Interviewer: The target is an I78 family peptidase inhibitor from Pseudomonadota: PPDPNVAPPAPVGRCDAAPVQKLVGKRVSTALVESARRASGAATARTLRPGAMVTMEYRVDRLNLTVDAADTVTAIRCG

The starting nanobody, numbered sequentially, is: QVQLVESGGGLVQAGGSLRLSCAASGFTVSVWRMEWYRQAPGKEREGVASLNSGGHGTRYADSVKGRFTISRDNAKNTVYLQMNSLKPEDTAVYYCNVAILDDDDPTTNYWGQGTQVTVSA

Predicted complex (target, then binder):
């Protein structure tokens, strides 16, 4: 059986933000973003900061973590 | 402790059907995104199907779309993979997987031991 410490190959499915909502209110870090990406099944993740231009592009396999000026996660959505 | 146990594999002729089961313990399957992967001899493990936590949002690899269906039974805490119209290229060990995010801990991936599916011509 696969080693649980080995990350799975890229997922086939779309991003699921529901399991990671408990991270809202926590301070963002590279480790937190990667952990959120893995639990959501997203292929990529990005942090959106105040003043960022939000593209109209929707990506079914991308996780977005919105943070405030104090680096606190305020919202987590797929897209 | 988190455990995943796959069952339902076997030998089947091309065109046949099998239903795989992934019995989960130590967590609730409806809370987390659940996935099936497979690994054929000499090949890399590949994603096959996924089911998002809310029960909507299934996704399938192109090679199995229309033939395989992922589902779950929350009362039995079990995820299924219904495989129809099986082809020899579906021969592989099939694994279920869940990535669980605990409070202050990094996400941990859990795998079952796998179940062998062999499809004869």
């Amino acid at each position: 059986p696969p080693d649980p410490n080995v990350a799975p190959p890229a997922p086939v499915g779309r991003c699921d933000a529901a399991p990671v909502q408990k991270l809202v209110g926590k301070r963002v870090s590279t480790a937190l973003v990667e952990s959120a990406r893995r639990a959501s099944g997203a292929a990529t993740a990005r942090t959106l900061r105040p003043g960022a231009m939000v593209t109209m592009e929707y990506r079914v396999d991308r996780l977005n973590l919105t943070v405030d000026a104090a680096d606190t996660v305020t919202a987590i959505r797929c897209g | 402790q988190v455990q995943l146990v796959e069952s339902g594999g076997g030998l089947v002729q091309a065109g046949g059907s099998l239903r795989l089961s992934c019995a989960a313990s130590g967590f609730t399957v409806s809370v987390w995104r659940m996935e099936w992967y497979r690994q054929a001899p000499g090949k890399e493990r590949e994603g096959v199907a996924s089911l998002n936590s809310g029960g909507h949002g299934t996704r399938y690899a192109d090679s199995v779309k229309g033939r395989f269906t992922i589902s779950r039974d929350n009362a039995k805490n079990t995820v299924y993979l219904q495989m129809n119209s099986l082809k020899p290229e579906d021969t592989a060990v099939y694994y279920c997987n869940v990535a669980i995010l605990d409070d202050d801990d990094p996400t941990t991936n859990y795998w079952g031991q796998g179940t062998q599916v062999t499809v004869s011509a």

Designer: All structures here are computed rather than measured, and every change in binding reflects how a prediction model rates that variant's interface.

Interviewer: What does T107→P do in the binder's CDR3?

Designer: It is predicted to impair binding. T107 hydrogen-bonds to the target's S35 and R38 and rests against A39. Proline still touches all three but loses the bonds, probably because it has neither a hydroxyl nor a backbone NH.

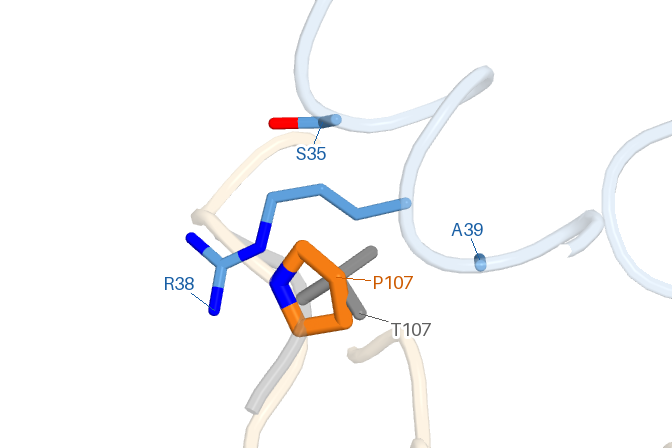
T107→P beside target S35, R38 and A39, with the old side chain gray, the new one orange and target residues blue. In every panel, a dashed line is a polar contact in that particular model; the discussion ignores those that don't recur across predictions.

Interviewer: And N109→G, in the same loop?

Designer: Predicted affinity is far lower. N109 lies against the target's P8, whereas the glycine variant cannot be placed reliably. Removing the side chain may both cost that contact and loosen the loop.

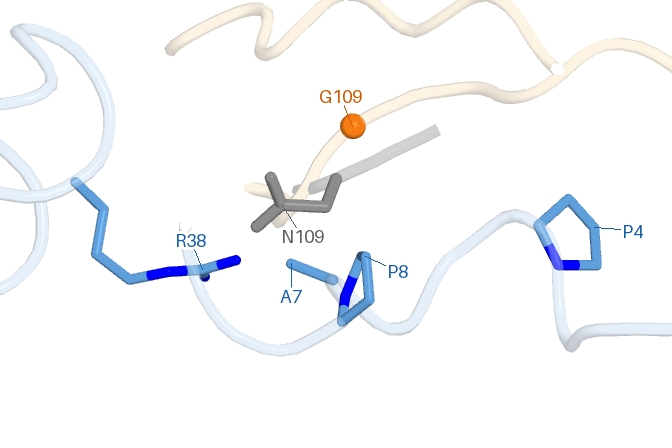
N109→G with target P4, A7, P8 and R38.

Interviewer: What about N109→W?

Designer: Predicted binding is about the same. Tryptophan reaches beyond the target's P8 to V6, A7 and R38, but the binder's T107 loses a hydrogen bond to S35, which may offset the gain.

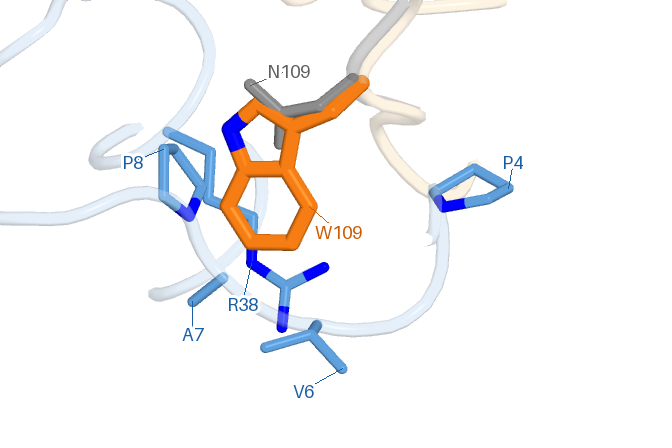
N109→W with target V6, A7, P8 and R38.

Interviewer: How does N109→Y fare?

Designer: It is predicted to improve binding and becomes the current lead. Tyrosine keeps the contact with the target's P8 and adds A7 and R38, though the binder's T107 gives up its backbone bond to R38. A flat ring plausibly suits proline and arginine neighbors, and this one may fit more easily than tryptophan's.

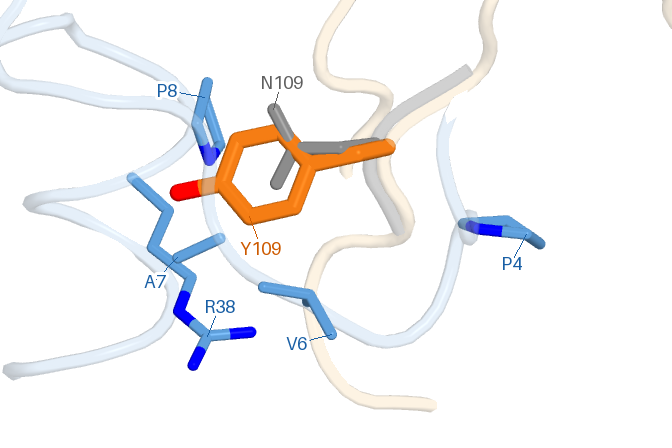
N109→Y with target A7, P8 and R38.

Interviewer: With Y109 in place, what does S50→G do in CDR2?

Designer: Predicted affinity is essentially unchanged, so the current lead stays. Serine only grazes the target's V12 and G13, and glycine grazes V12. This side chain seems to contribute little.

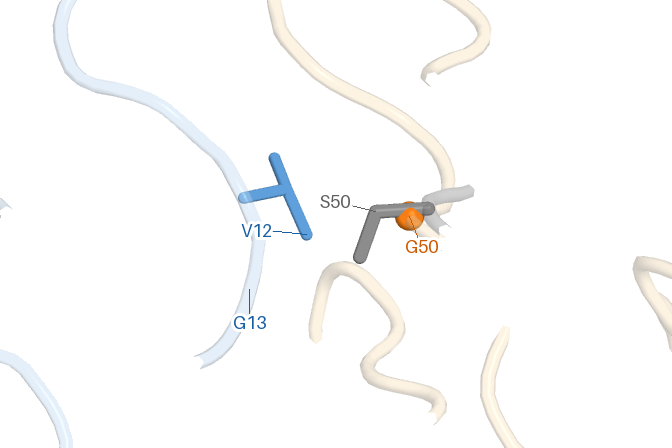
S50→G with target V12 and G13.

Interviewer: What happens with Y109→L?

Designer: The variant underperforms in silico. Leucine loses the target's A7 and P8 and only brushes R38, while the binder's Y37 also leaves P8. Hydrophobicity alone appears insufficient to replace the ring.

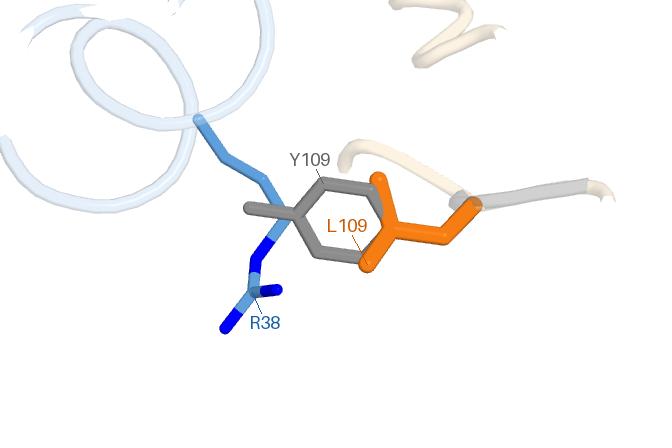
Y109→L with target R38, the old binder laid onto the new pose.

Interviewer: And S53→A, in CDR2?

Designer: It performs on a par with the current lead in silico and is not kept. Serine bonds to the target's D16 through both backbone and side chain, and alanine retains the backbone bond. The hydroxyl looks dispensable, though shifts elsewhere may compensate.

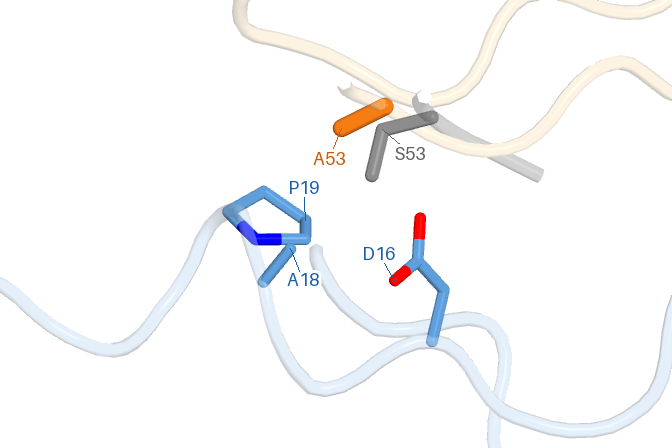
S53→A with target D16, A18 and P19.

Interviewer: How about V48→T/L101→M/T107→A/Y109→F together?

Designer: That variant is predicted to bind much worse. Framework position 48 still skims the target's V12, methionine keeps leucine's contacts and adds A39, and phenylalanine touches the same residues as tyrosine. However, alanine at 107 loses the hydroxyl's bonds to S35 and the contacts with R38 and A39, and the binder's D103 loses its salt bridge to K22. Those losses are plausible causes, but no single edit can be blamed.

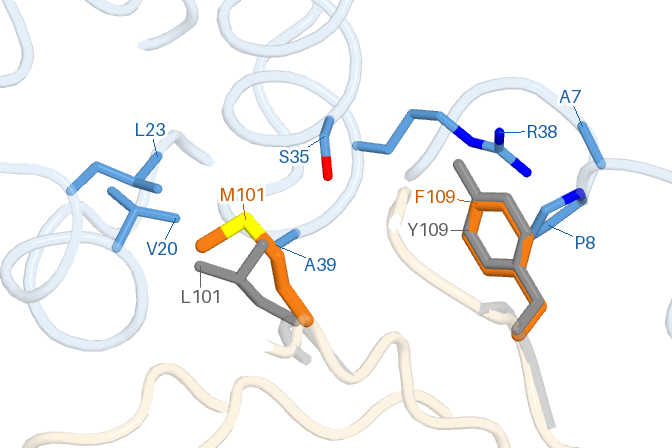
L101→M and Y109→F with target A7, P8, V20, L23 and R38.

Interviewer: What does L101→V do by itself in CDR3?

Designer: It is predicted to weaken binding. Leucine nestles against the target's helical V20, K22 and L23. Valine keeps the backbone bond to K22 and touches L23 and A39, but no longer lies against V20 or K22. It is probably too short to cover this largely nonpolar patch.

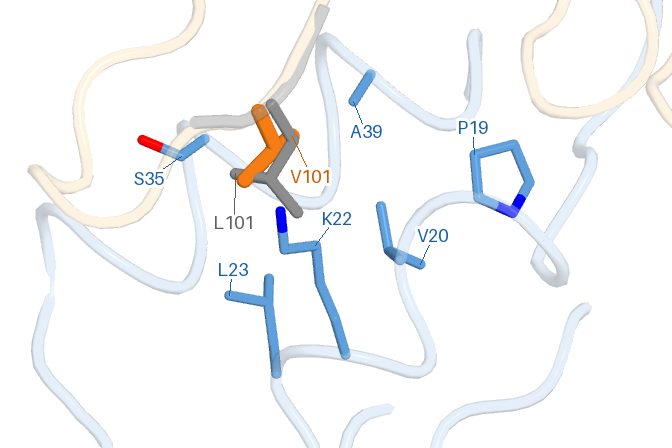
L101→V with target V20, K22, L23 and A39.

Interviewer: And S50→F/N52→D/D102→E/D103→W, across CDR2 and CDR3?

Designer: Predicted affinity drops sharply. Phenylalanine reaches the target's P11 and R14, but aspartate at 52 puts a negative charge beside the target's D16, where neutral asparagine sat. Glutamate at 102 loses a faint contact with K22, and tryptophan at 103 trades the K22 salt bridge for contact with K22 and K26. Poorer charge matching may contribute, although these edits cannot be separated.

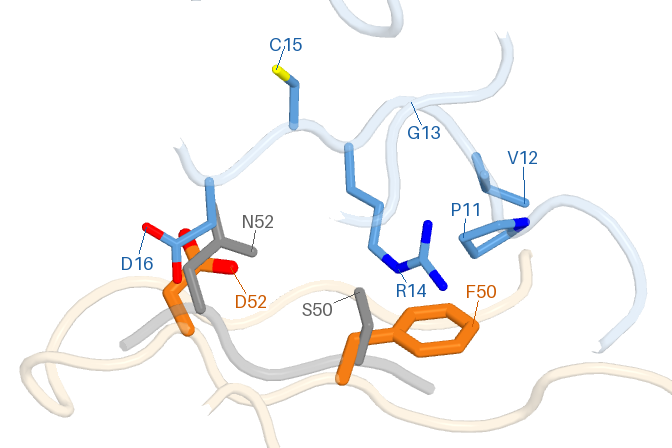
S50→F and N52→D with target P11, R14 and D16.

Interviewer: What comes of T107→V?

Designer: It is predicted to bind worse. Valine has nearly threonine's shape and still meets the target's S35 and R38, but the A39 contact and the hydrogen bonds to S35 disappear. New bonds elsewhere do not make up the difference. Together with proline, this suggests that threonine's hydrogen bonding matters.

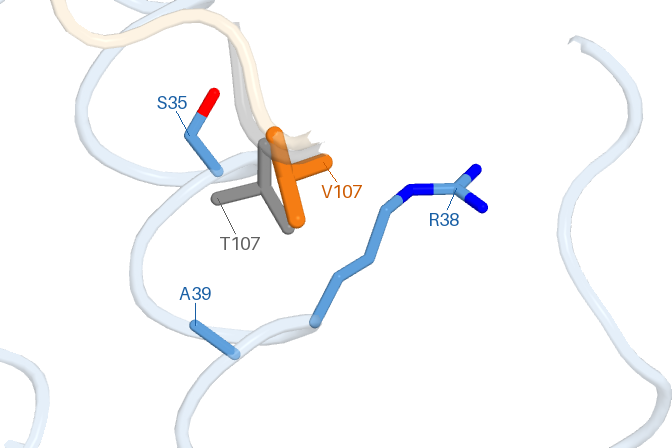
T107→V with target S35, R38 and A39.

Interviewer: What about S53→Y?

Designer: It underperforms badly in silico. Serine bonds to the target's D16, but with tyrosine the model finds no dependable arrangement of the complex. Since alanine is tolerated, the likely problem is bulk.

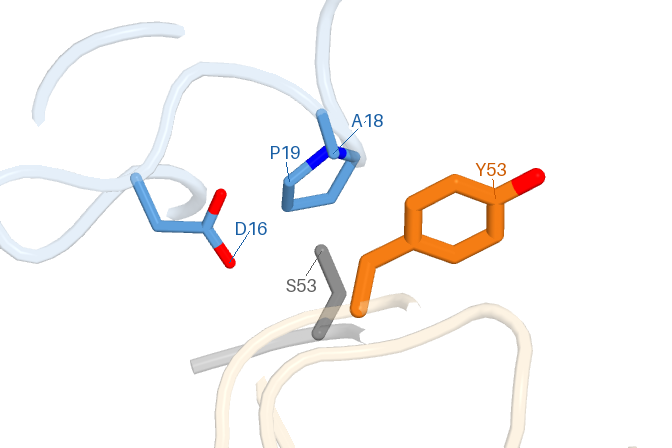
S53→Y with target D16, A18 and P19.

Interviewer: And Y109→Q?

Designer: Predicted affinity is lower. Glutamine holds on to the target's P8 but loses A7 and R38, leaving the same limited contact as the original asparagine. A flexible amide seems a poor substitute for the ring's broad face.

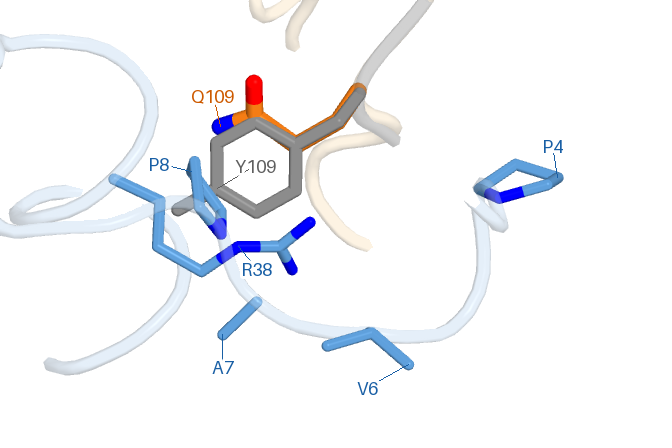
Y109→Q with target A7, P8 and R38.

Interviewer: How does P106→I fare in CDR3?

Designer: It is predicted to strengthen binding, and this variant is now the current lead. Both residues only brush the target's S35, so the gain looks indirect. The binder's D102 gains a backbone bond to K22, and its D105 settles against the target's L23 and K26. Removing proline's constraint may let the loop seat better.

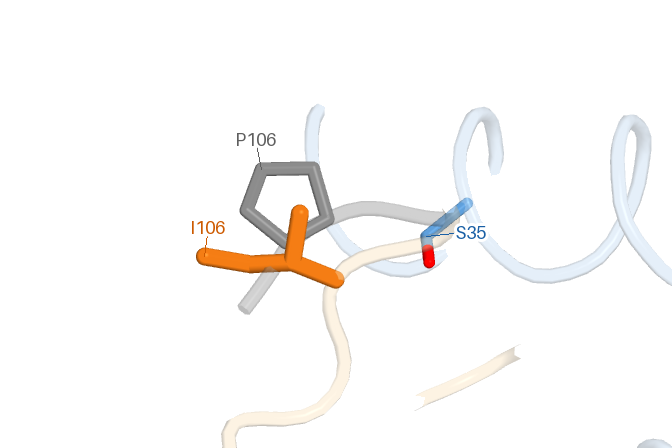
P106→I with target S35.

Interviewer: On that lead, what does V48→T/N52→L/S53→T/L101→H do?

Designer: It is predicted to impair binding severely. In the current lead, V48 skims the target's V12, N52 and S53 meet D16, and L101 covers V20, K22 and L23. The variant has no trustworthy placement, so the contacts cannot show which edit is responsible.

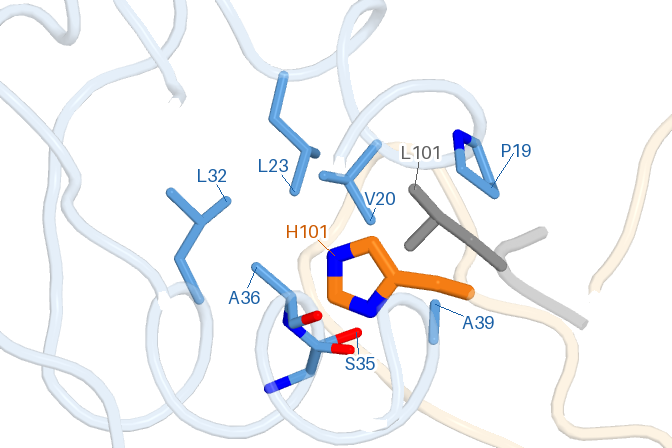
L101→H with target V20, L23 and A39, the variant laid onto the earlier design's pose.

Interviewer: And G47→E/N52→Q/D103→H/T107→N?

Designer: Predicted binding is far worse, again with no reliable model of the complex. The edits alter a framework glycine near the target's V12, the asparagine beside D16, the salt bridge partner of K22 and the threonine bonded to S35. Any or all of them could matter.

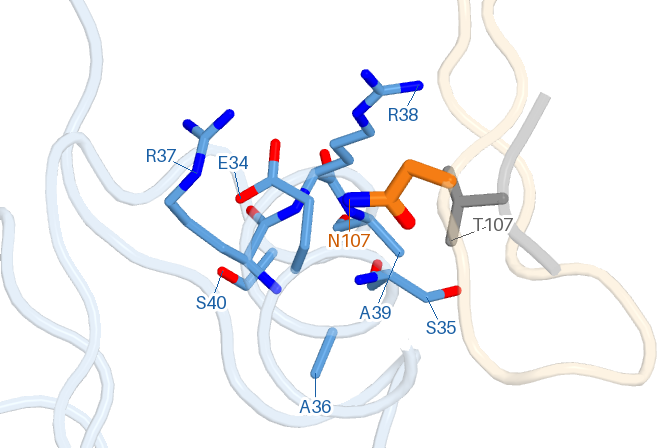
T107→N with target S35, R38 and A39, the variant laid onto the earlier design's pose.

Interviewer: What happens with L101→T?

Designer: It underperforms the current lead in silico. Threonine stays with the target's K22 but loses V20 and L23. The binder's D102 and D103 also lose their backbone bond and salt bridge to K22. As with valine, a short, branched side chain seems unable to fill leucine's place.

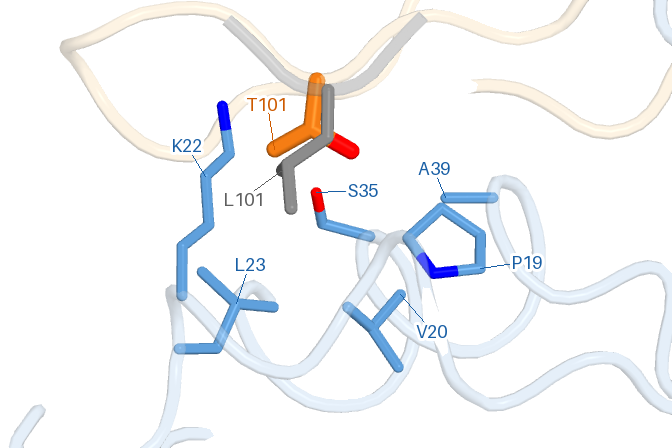
L101→T with target V20, K22 and L23.

Interviewer: What about V48→I, in the framework?

Designer: Predicted affinity holds about level, and the edit is not carried forward. Isoleucine, like valine, only skims the target's V12, so the extra carbon appears to add little.

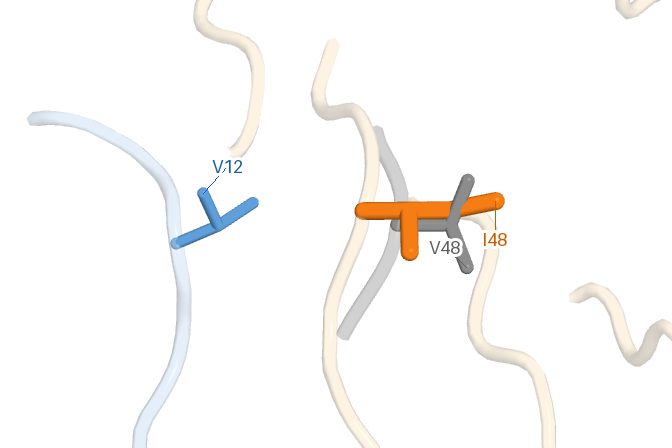
V48→I with target V12.

Interviewer: How does E46→F/L51→I/I106→E/T108→R turn out?

Designer: It outperforms the current lead in silico and replaces it. In CDR3, arginine at 108 meets the target's P4, where threonine had no lasting contact, and glutamate at 106 brushes N5 as well as S35. Framework F46 newly grazes P9 and A10, while position 51 in CDR2 stays off the target. The binder's G47 gains a backbone bond to A10, its Y37 shifts from P9 to P11, and its R45 leaves P2 and P9. The target's proline-rich stretch may be seated more favorably, but no edit can take the credit alone.

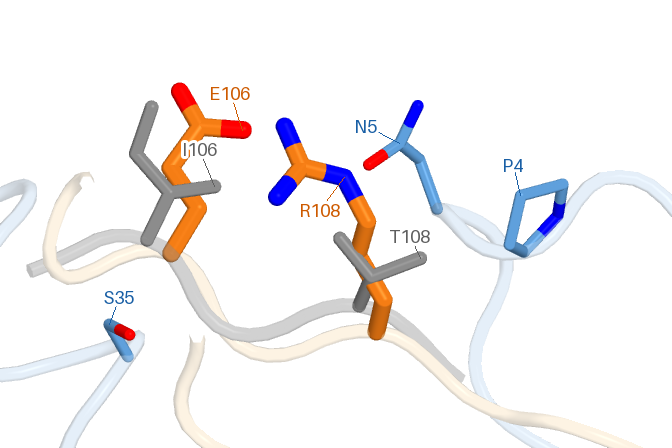
T108→R and I106→E with target P4, N5 and S35.

Interviewer: Which design comes out best overall?

Designer: That one, which is predicted to bind far better than the start, with a confidently modelled interface. It carries E46→F/L51→I/P106→E/T108→R/N109→Y, and its sequence is: QVQLVESGGGLVQAGGSLRLSCAASGFTVSVWRMEWYRQAPGKERFGVASINSGGHGTRYADSVKGRFTISRDNAKNTVYLQMNSLKPEDTAVYYCNVAILDDDDETRYYWGQGTQVTVSA

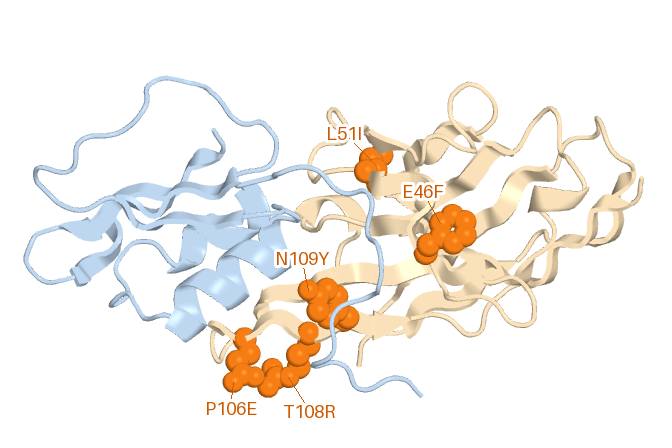
The whole final complex, with the target pale blue, the binder pale orange and side chains that differ from the start as orange spheres.

Interviewer: What does this target want from a binder?

Designer: The predictions favor a CDR3 that engages both the target's helices and its proline-rich stretch. At binder position 101, leucine covers the target's V20, K22 and L23, and shorter side chains do worse. At 107, threonine supplies hydrogen bonds to S35 that proline and valine cannot. At 109, tyrosine spans the target's A7, P8 and R38; tryptophan brings no gain over asparagine, and leucine, glutamine and especially glycine are best avoided.

Position 106 seems to do better without proline. Acidic residues nearby plausibly suit the target's lysines, with the binder's D105 forming a salt bridge to K26 in the final model. Around the target's D16, the predictions favor a small residue at 53 and, more tentatively, neutral asparagine at 52, avoiding bulk and like charge. The binder's W32, R33, Y37, R59 and W111 also carry the modelled interface, but no variant tests what they need.